# Mutating a minibinder against a type-4 uracil-DNA glycosylase

The target was a bacterial type-4 uracil-DNA glycosylase, a repair enzyme that removes uracil from DNA. Its binding site consisted mostly of helices, with contributions from strands and loops, and presented a mixture of aromatic, aliphatic and charged side chains.

Target sequence: MNKTWKDVEQHVAACTYCPLSRTRNRPVMGFGDHQADLMLIAEAPGVEEDLQGLPFVGRSGEVLDKLLRDCGLTRKEIYMTNILKRHPPGNRDPKEEEKEACISHLKYEMFLLKPKVFVCLGRVAAQRIISPDFKITRQHGTWTYRKNYALTATYHPSAILRDPSKYQIAKEDFCAAVKKCMECKNKE

Starting minibinder, 64 residues: SRKELYEKVARKMGVDAEDVAVAVEIERMAKPENVDEDNITEETVLKVVSFFHDYSEGKVKRNR

Predicted structure:
């Protein structure tokens, strides 16, 4: 049933909650399987994502695709999104007011999807979704359990582009998340 | 009990009790200041569920 997901698309497209709506090319909605048990959450769309209106279509998207393949998945088995649905100018870190303005869309994506496992990609997402003092370099691959969810974090693909030595770490974290997701599905 | 509370709100809002539980968990994750995990009240649960219900109907105005 895709009716409600179109509502999110419409709300994101029409959203003027924050100043980014006035300075970007297009909103970037989440993408993937609307019945996925694995949800990836990153910080914000980049330049290429802003131009195409799609998440993870730049060079960091190529890294993400490699991580998925190396762990036995494609984009067709997951749902991926950002806290912000619009690109901050100059690839700056999102302001707190921008995150607060967009969080309503993310909450509704989470509600519609009801995933078993969340993977935060990078520090900003992990600090918003897992805990404000989350230290990505120390706590990547660690698990936080809630009644209906399990949460973890790993390096953002853009961090891997800048430092390829992070790839193996991120792969281990990501593959563990895929395994956790399979375990949660079996307990249902 | 929490289960009874969620079922009560589910009946009031015309939604499944599982959706109430999911909505509360998402709010705790995204806006933990809105949910006191040690003392979840009917008022809190109603506010949380109302947000998701109103969002789906296009009624939510976050900047007002």
């Amino acid at each position: 049933m895709n009716k409600t997901w179109k509502d999110v698309e419409q709300h994101v497209a029409a959203c003027t909650y924050c100043p980014l709506s006035r300075t970007r090319n297009r909103p970037v909605m989440g993408f993937g399987d609307h019945q996925a048990d694995l949800m990836l959450i990153a910080e914000a769309p980049g330049v290429e994502e802003d131009l195409q209106g799609l998440p993870f279509v730049g060079r960091s998207g190529e890294v993400l695709d490699k991580l998925l393949r190396d762990c036995g998945l494609t984009r067709k088995e997951i749902y991926m999104t950002n806290i912000l649905k619009r690109h901050p100018p100059g690839n700056r870190d999102p302001k707190e007011e921008e995150k607060e303005a967009c969080i309503s869309h993310l909450k509704y994506e989470m509600f519609l999807l009801k995933p078993k496992v969340f993977v935060c990609l990078g520090r900003v997402a992990a600090q918003r979704i897992i805990s404000p003092d989350f230290k990505i370099t120390r706590q990547h691959g660690t698990w936080t359990y809630r009644k209906n969810y399990a949460l973890t974090a790993t390096y953002h693909p853009s961090a891997i582009l800048r430092d390829p030595s992070k790839y193996q770490i991120a792969k281990e974290d990501f593959c563990a998340a895929v395994k956790k997701c399979m375990e949660c599905k079996n307990k249902e | 009990s929490r289960k009874e509370l969620y079922e009560k709100v589910a009946r009031k809002m015309g939604v499944d009790a599982e959706d109430v539980a999911v909505a509360v968990e998402i709010e705790r994750m995204a806006k933990p200041e809105n949910v006191d995990e040690d003392n979840i009240t009917e008022e809190t649960v109603l506010k949380v569920v109302s947000f998701f219900h109103d969002y789906s109907e296009g009624k939510v105005k976050r900047n007002r």

The binder faced the site mainly with its second and third helices. On helix 2, I26 lay against target K107, M110 and F111, while M29 reached target M110, F118, I129, Y149 and L151. On helix 3, F51, F52 and Y55 covered the surface around target S104, K107 and Y108.

Each trial mutated the best design so far, called the incumbent, and was compared with it. All structures and outcomes were computed, and none was confirmed by experiment.

## Trial 1: E25P

E25P placed proline in binder helix 2, where the glutamate had rested against target Y149. Predicted binding was reduced, and the starting design remained the incumbent. The variant could not be placed reliably on the target, so its contacts were unknown. Proline lacks the backbone amide hydrogen used in helical hydrogen bonding, and it probably distorted the helix carrying I26 and M29.

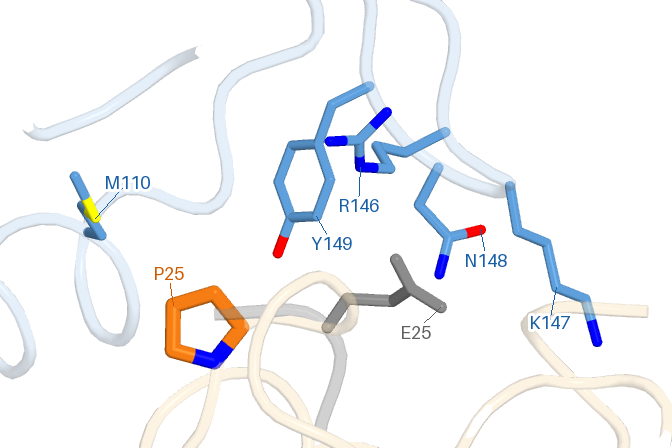
E25P overlaid on the earlier pose, with the old side chain in gray, the new one in orange and target residues, including M110, R146 and Y149, in blue. Here and below, any dashes link polar atoms that lie close in one sampled model; the text follows the consensus of the predictions, so the two can differ.

## Trial 2: H53R+R62Y

Binder H53, on helix 3, had no consistent partner, and loop residue R62 sat near another positive charge, target K107. H53R+R62Y gave a predicted gain and became the incumbent.

R53 now touched target M1, Y62 settled against target H11, C15 and H105, and binder K31 picked up target I103. Exchanging charge repulsion for aromatic packing was a plausible cause, although the trial did not separate the two mutations.

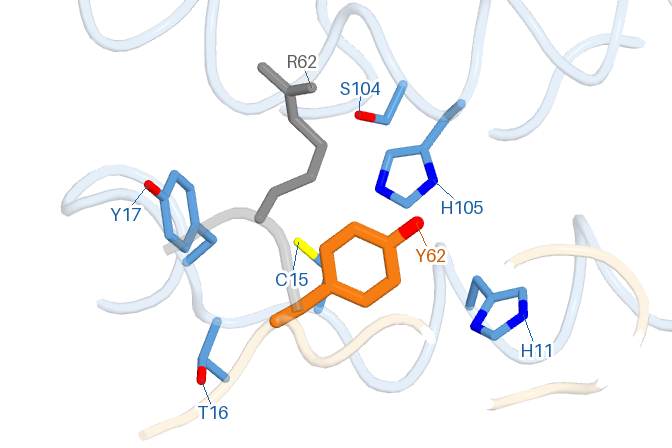
R62Y beside target H11, C15, Y17 and H105, with the old binder overlaid on the new pose.

## Trial 3: A30L

A30L enlarged a helix 2 residue that touched target I103 and K107 and made a backbone hydrogen bond to target R128. The result was a large predicted gain, and the mutation was carried forward.

Leucine kept those interactions and also reached target L106 and M110, suggesting that it filled hydrophobic space that alanine had left empty. Elsewhere, binder Y62 gained target Y17, and binder E33 no longer lay near the like charge of target E100. Binder E25 and E27 lost their packing on target Y149 and K107, respectively.

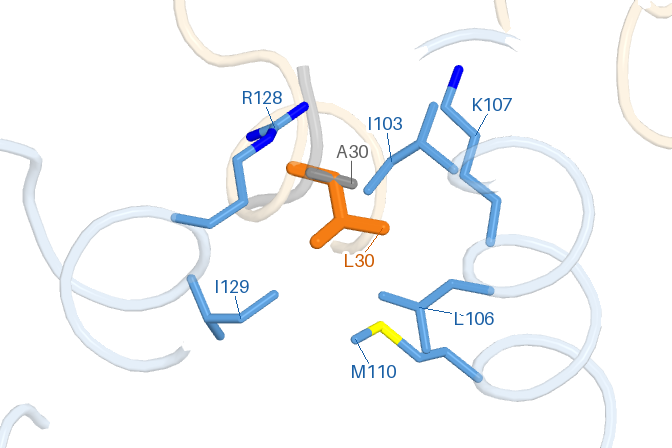
A30L among target I103, L106, K107, M110, R128 and I129.

## Trial 4: R2E+K31D

R2E+K31D reversed two binder charges. R2, on helix 1, had no lasting contact with the target, whereas loop residue K31 formed a salt bridge with target E100. Predicted binding improved, and both mutations were kept.

D31 sat close to the like charge of target E100 but formed salt bridges with target K107 and R128, which may have more than repaid that cost. An unfavorable approach between binder R28 and target R146 also disappeared. E2 found no partner, making position 31 the likelier contributor, though it was not tested alone.

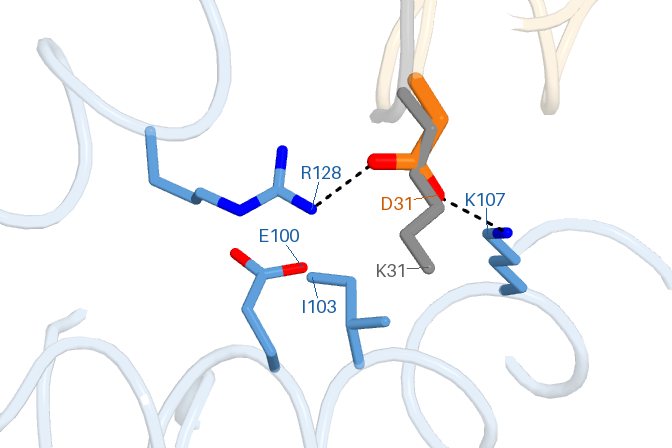
K31D with target E100, I103, K107 and R128.

## Trial 5: R53I

R53I replaced the helix 3 arginine that leaned on target M1. Predicted binding was essentially unchanged, so the incumbent kept arginine. Isoleucine only grazed M1, implying that this contact was worth little and that R62Y had probably mattered more in trial 2.

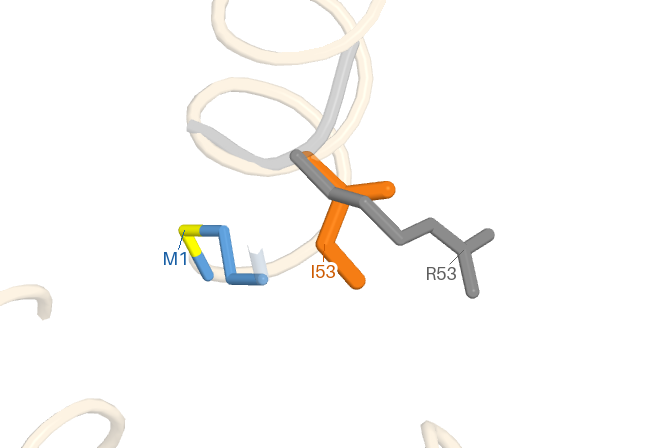
R53I next to target M1.

## Trial 6: A23M+F52Y+R53I

This trial combined A23M on helix 2 with F52Y and R53I on helix 3. A23 had only brushed target F111, F52 had contacted target M1, K107, Y108 and F111, and R53 had touched target M1. Together the mutations produced a predicted gain, and all three entered the incumbent.

M23 packed against target M1 and F111. Y52 retained the old ring's partners except M1, which I53 scarcely reached. Binder D16 gained a salt bridge with target K3, while binder L30 lost target L106 and binder S56 lost target Y108. Because R53I alone had been neutral, the gain probably involved the other mutations. Methionine's longer reach offered the most visible explanation, but a contribution from F52Y could not be excluded.

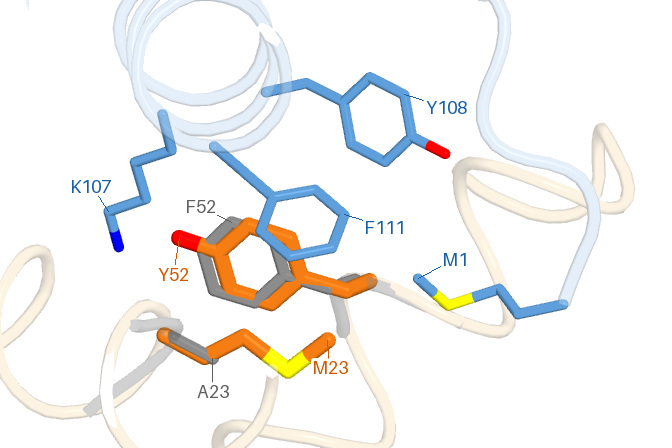
F52Y and A23M with target M1, K107, Y108 and F111.

## Trial 7: Y55P

Y55P replaced a helix 3 tyrosine that contacted target D7, V8, H11, S104, H105 and Y108, with a hydrogen bond to H105 and a backbone hydrogen bond to H11. A predicted loss followed, and the variant was discarded.

Proline held no consistent contact. Binder Y62 gained target Y108, but binder D16 and D19 lost their salt bridges with target K3. Removal of the ring and disturbance of the helix could both have contributed.

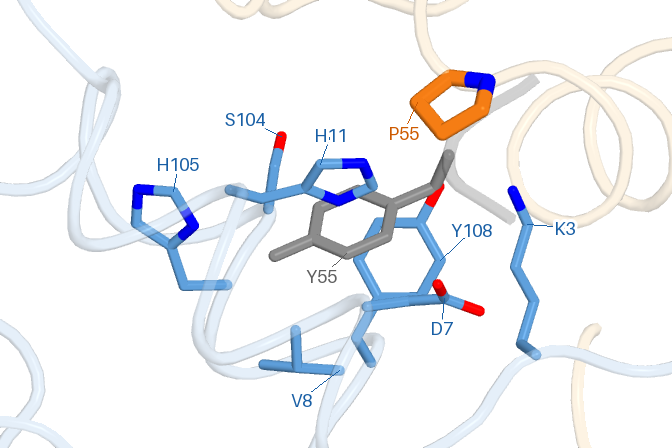
Y55P with target D7, V8, H11, S104, H105 and Y108.

## Trial 8: G58E

G58E added an acidic side chain to a binder loop glycine that lightly touched target H11. Predicted binding stayed about level, and the incumbent stood. Glutamate found no stable partner and may have faced solvent. Binder V15 lost target M1 and binder D16 lost its bridge to target K3, with no evident net cost.

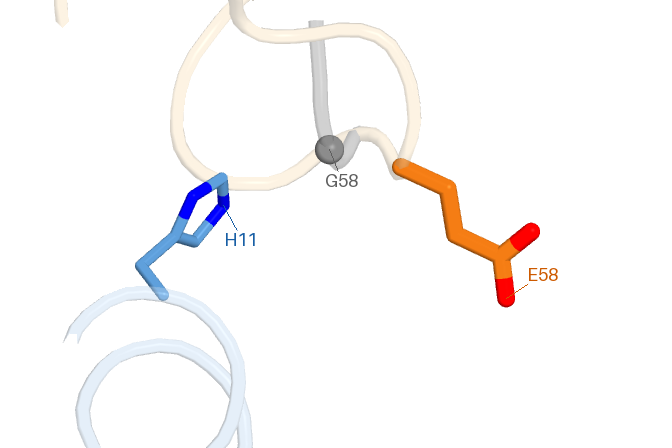
G58E near target H11.

## Trial 9: Y62F

Y62F removed the hydroxyl from the binder loop tyrosine, which hydrogen-bonded to target H11 and lay against H11, C15, Y17 and H105. There was no appreciable change in predicted binding, and tyrosine was retained. Phenylalanine lost the hydrogen bond but preserved the packing, so the ring appeared to supply most of this position's value.

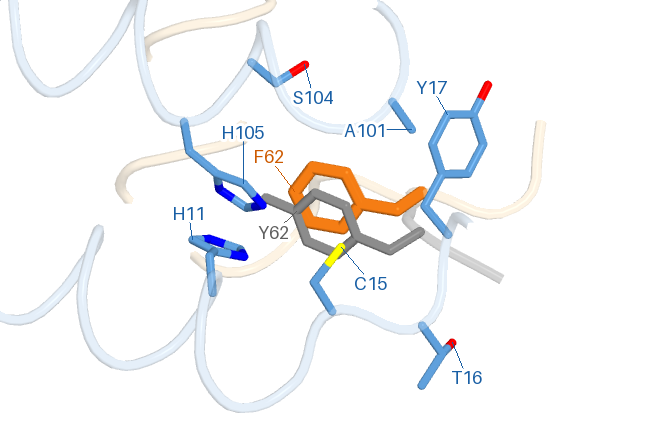
Y62F among target H11, C15, Y17 and H105.

## Trial 10: D16Q+D19L+N63Y

Binder loop residue D16 formed a salt bridge with target K3, while D19, on helix 2, bridged target K3 and K114 and touched F111. N63, in the binder's tail, skimmed target T16 and Y17. D16Q+D19L+N63Y reduced predicted binding and was not kept.

Q16 had no steady partner, L19 packed against target K3 and F111, and Y63 hardly reached target Y17. Binder Y55 also lost target D7. The missing salt bridges were a likely cause, perhaps chiefly those of D19, since the D16 bridge had vanished without penalty in trial 8.

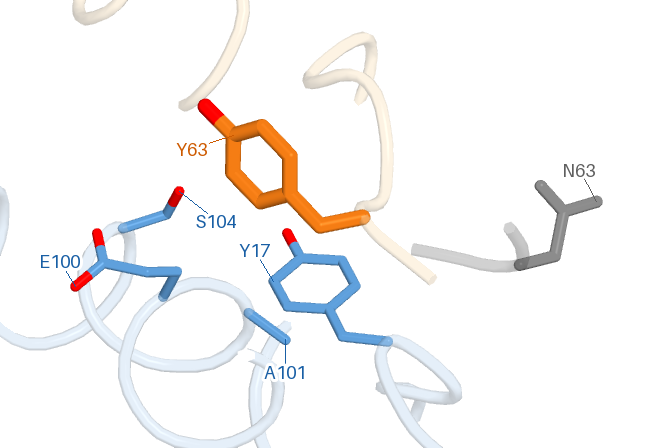
N63Y with target Y17, E100, A101 and S104, with the old binder overlaid on the new pose.

## Trial 11: Y55F+S56Y

Y55F+S56Y altered neighbors on helix 3. Y55 had spanned target D7, V8, H11, S104, H105 and Y108, and S56 had touched target M1. The pair brought a predicted loss, leaving the incumbent in place.

F55 kept only target H11, H105 and Y108 and made neither of the tyrosine's hydrogen bonds. Y56 lay against target K3, which lost its bridges to binder D16 and D19. Binder L30 and Y52 regained target L106 and M1, respectively. The loss could have reflected the missing hydroxyl, displacement of target K3 by the new ring, or both.

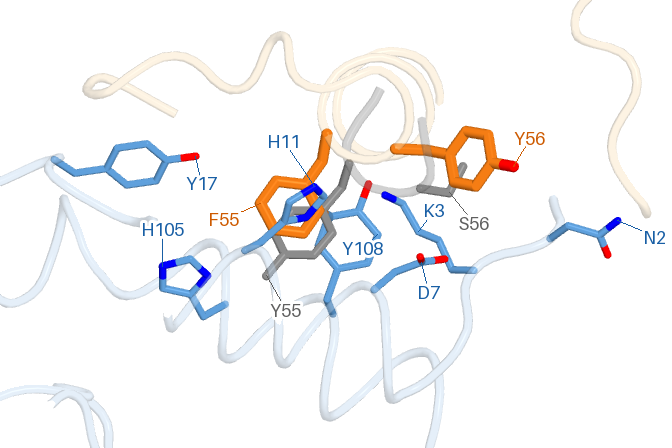
Y55F and S56Y with target K3, D7, H11, H105 and Y108.

## Trial 12: L30K+Y55L+S56V

Binder L30, on helix 2, sat among target I103, K107, M110 and I129. On helix 3, Y55 covered the patch around target H11 and H105, and S56 met target M1. L30K+Y55L+S56V caused a large predicted loss and was rejected.

No dependable bound arrangement emerged, so contacts could not explain the result. Putting a charge into a largely hydrophobic site while removing the tyrosine ring may have undermined both helices' contributions at once.

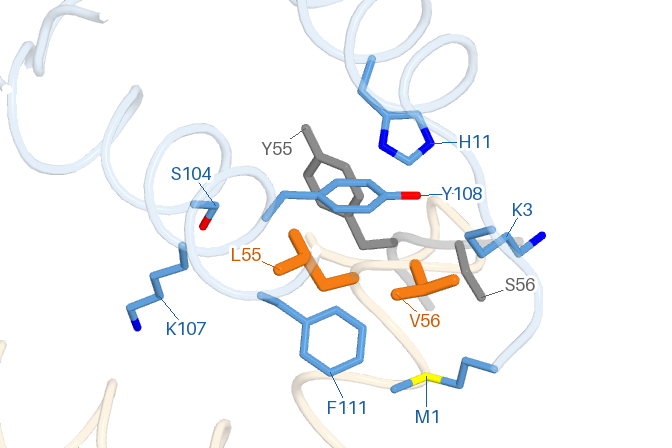
Y55L and S56V with target M1, H11, S104 and Y108.

## Trial 13: Y52V+Y62Q

Y52V+Y62Q removed two binder rings: one on helix 3, against target K107, Y108 and F111, and one in the loop, against target H11, C15, Y17 and H105. Predicted binding fell, and both tyrosines stayed.

V52 still touched target Y108 and F111 but no longer K107, and Q62 merely brushed target Y17. Among other shifts, binder M29 lost target I129, while binder E25 gained a hydrogen bond to the backbone of target K147. Reduced aromatic packing probably explained the loss, though its division between the positions was unknown.

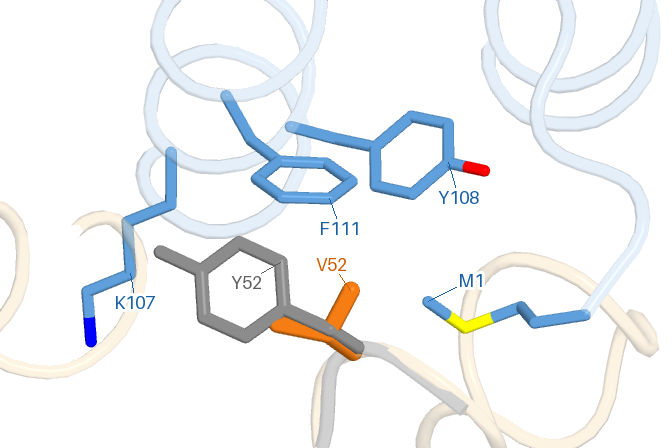
Y52V with target M1, K107, Y108 and F111.

## Trial 14: D19H+S56G+K61T

Binder D19 paired with target K3 and K114 and touched F111, S56 contacted target M1, and loop residue K61 had no regular partner. With D19H+S56G+K61T, predicted binding was reduced, and the incumbent was retained.

H19 kept target F111 but formed neither salt bridge, and binder D16 lost its bridge too. G56 grazed target D7 and Y108, while T61 remained unengaged. As in trial 10, losing the charge at position 19 was a plausible cause, although glycine might also have loosened helix 3.

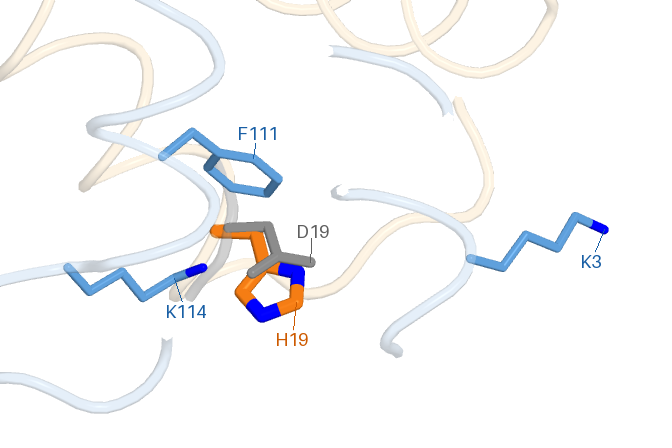
D19H with target K3, F111 and K114.

## Trial 15: V15Y+M23S

V15Y+M23S changed a binder loop valine that touched target M1 and the helix 2 methionine that lay on target M1 and F111. The outcome was a predicted loss, and neither mutation was adopted.

Y15 reached target K3 and F111, but S23 made only marginal contact with F111. Binder D16 lost its bridge to target K3, and binder Y55 lost target D7. The result fitted the proposed packing role of M23, although the bulkier residue at position 15 could also have been responsible.

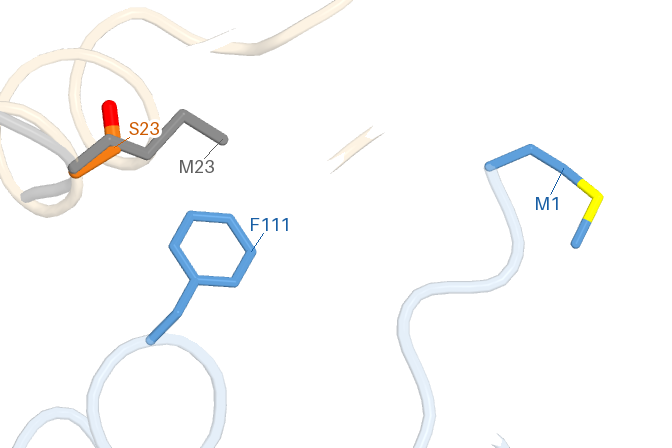
M23S beside target M1 and F111.

## The design carrying R2E+A23M+A30L+K31D+F52Y+H53I+R62Y

The incumbent established in trial 6 was the best design overall. Its predicted binding was greatly improved over the start, and its interface was modelled with confidence.

Final sequence: SEKELYEKVARKMGVDAEDVAVMVEIERMLDPENVDEDNITEETVLKVVSFYIDYSEGKVKYNR

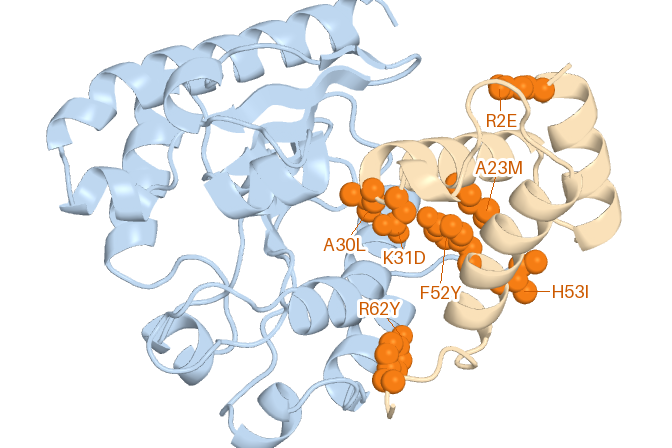
The whole final complex, with the target in pale blue, the binder in pale orange and the side chains that differ from the start as orange spheres.

## What the predictions favored at this site

On binder helix 2, the predictions favored substantial hydrophobic side chains. Leucine at position 30, against target I103, M110 and I129, had the clearest support, because its large gain came from a single mutation. Methionine at 23, against target M1 and F111, was supported only in combinations. Binder V22, I26 and M29 completed this surface but were never varied.

On helix 3 and the following loop, the predictions favored aromatic rings: tyrosine at 52 over target K107, Y108 and F111, tyrosine at 55 against target H11 and H105, and either tyrosine or phenylalanine at 62. Around these packed regions, the preferred designs had aspartate at 19, facing target K3 and K114, and at 31, facing target K107 and R128. Binder positions 53 and 58 tolerated the substitutions tried.

The predictions argued directly against proline at helical positions 25 and 55. On the less specific evidence of combined mutations, they also disfavored lysine at 30, a small side chain at 23, removal of the acid at 19, and loss of the rings at 52, 55 and 62.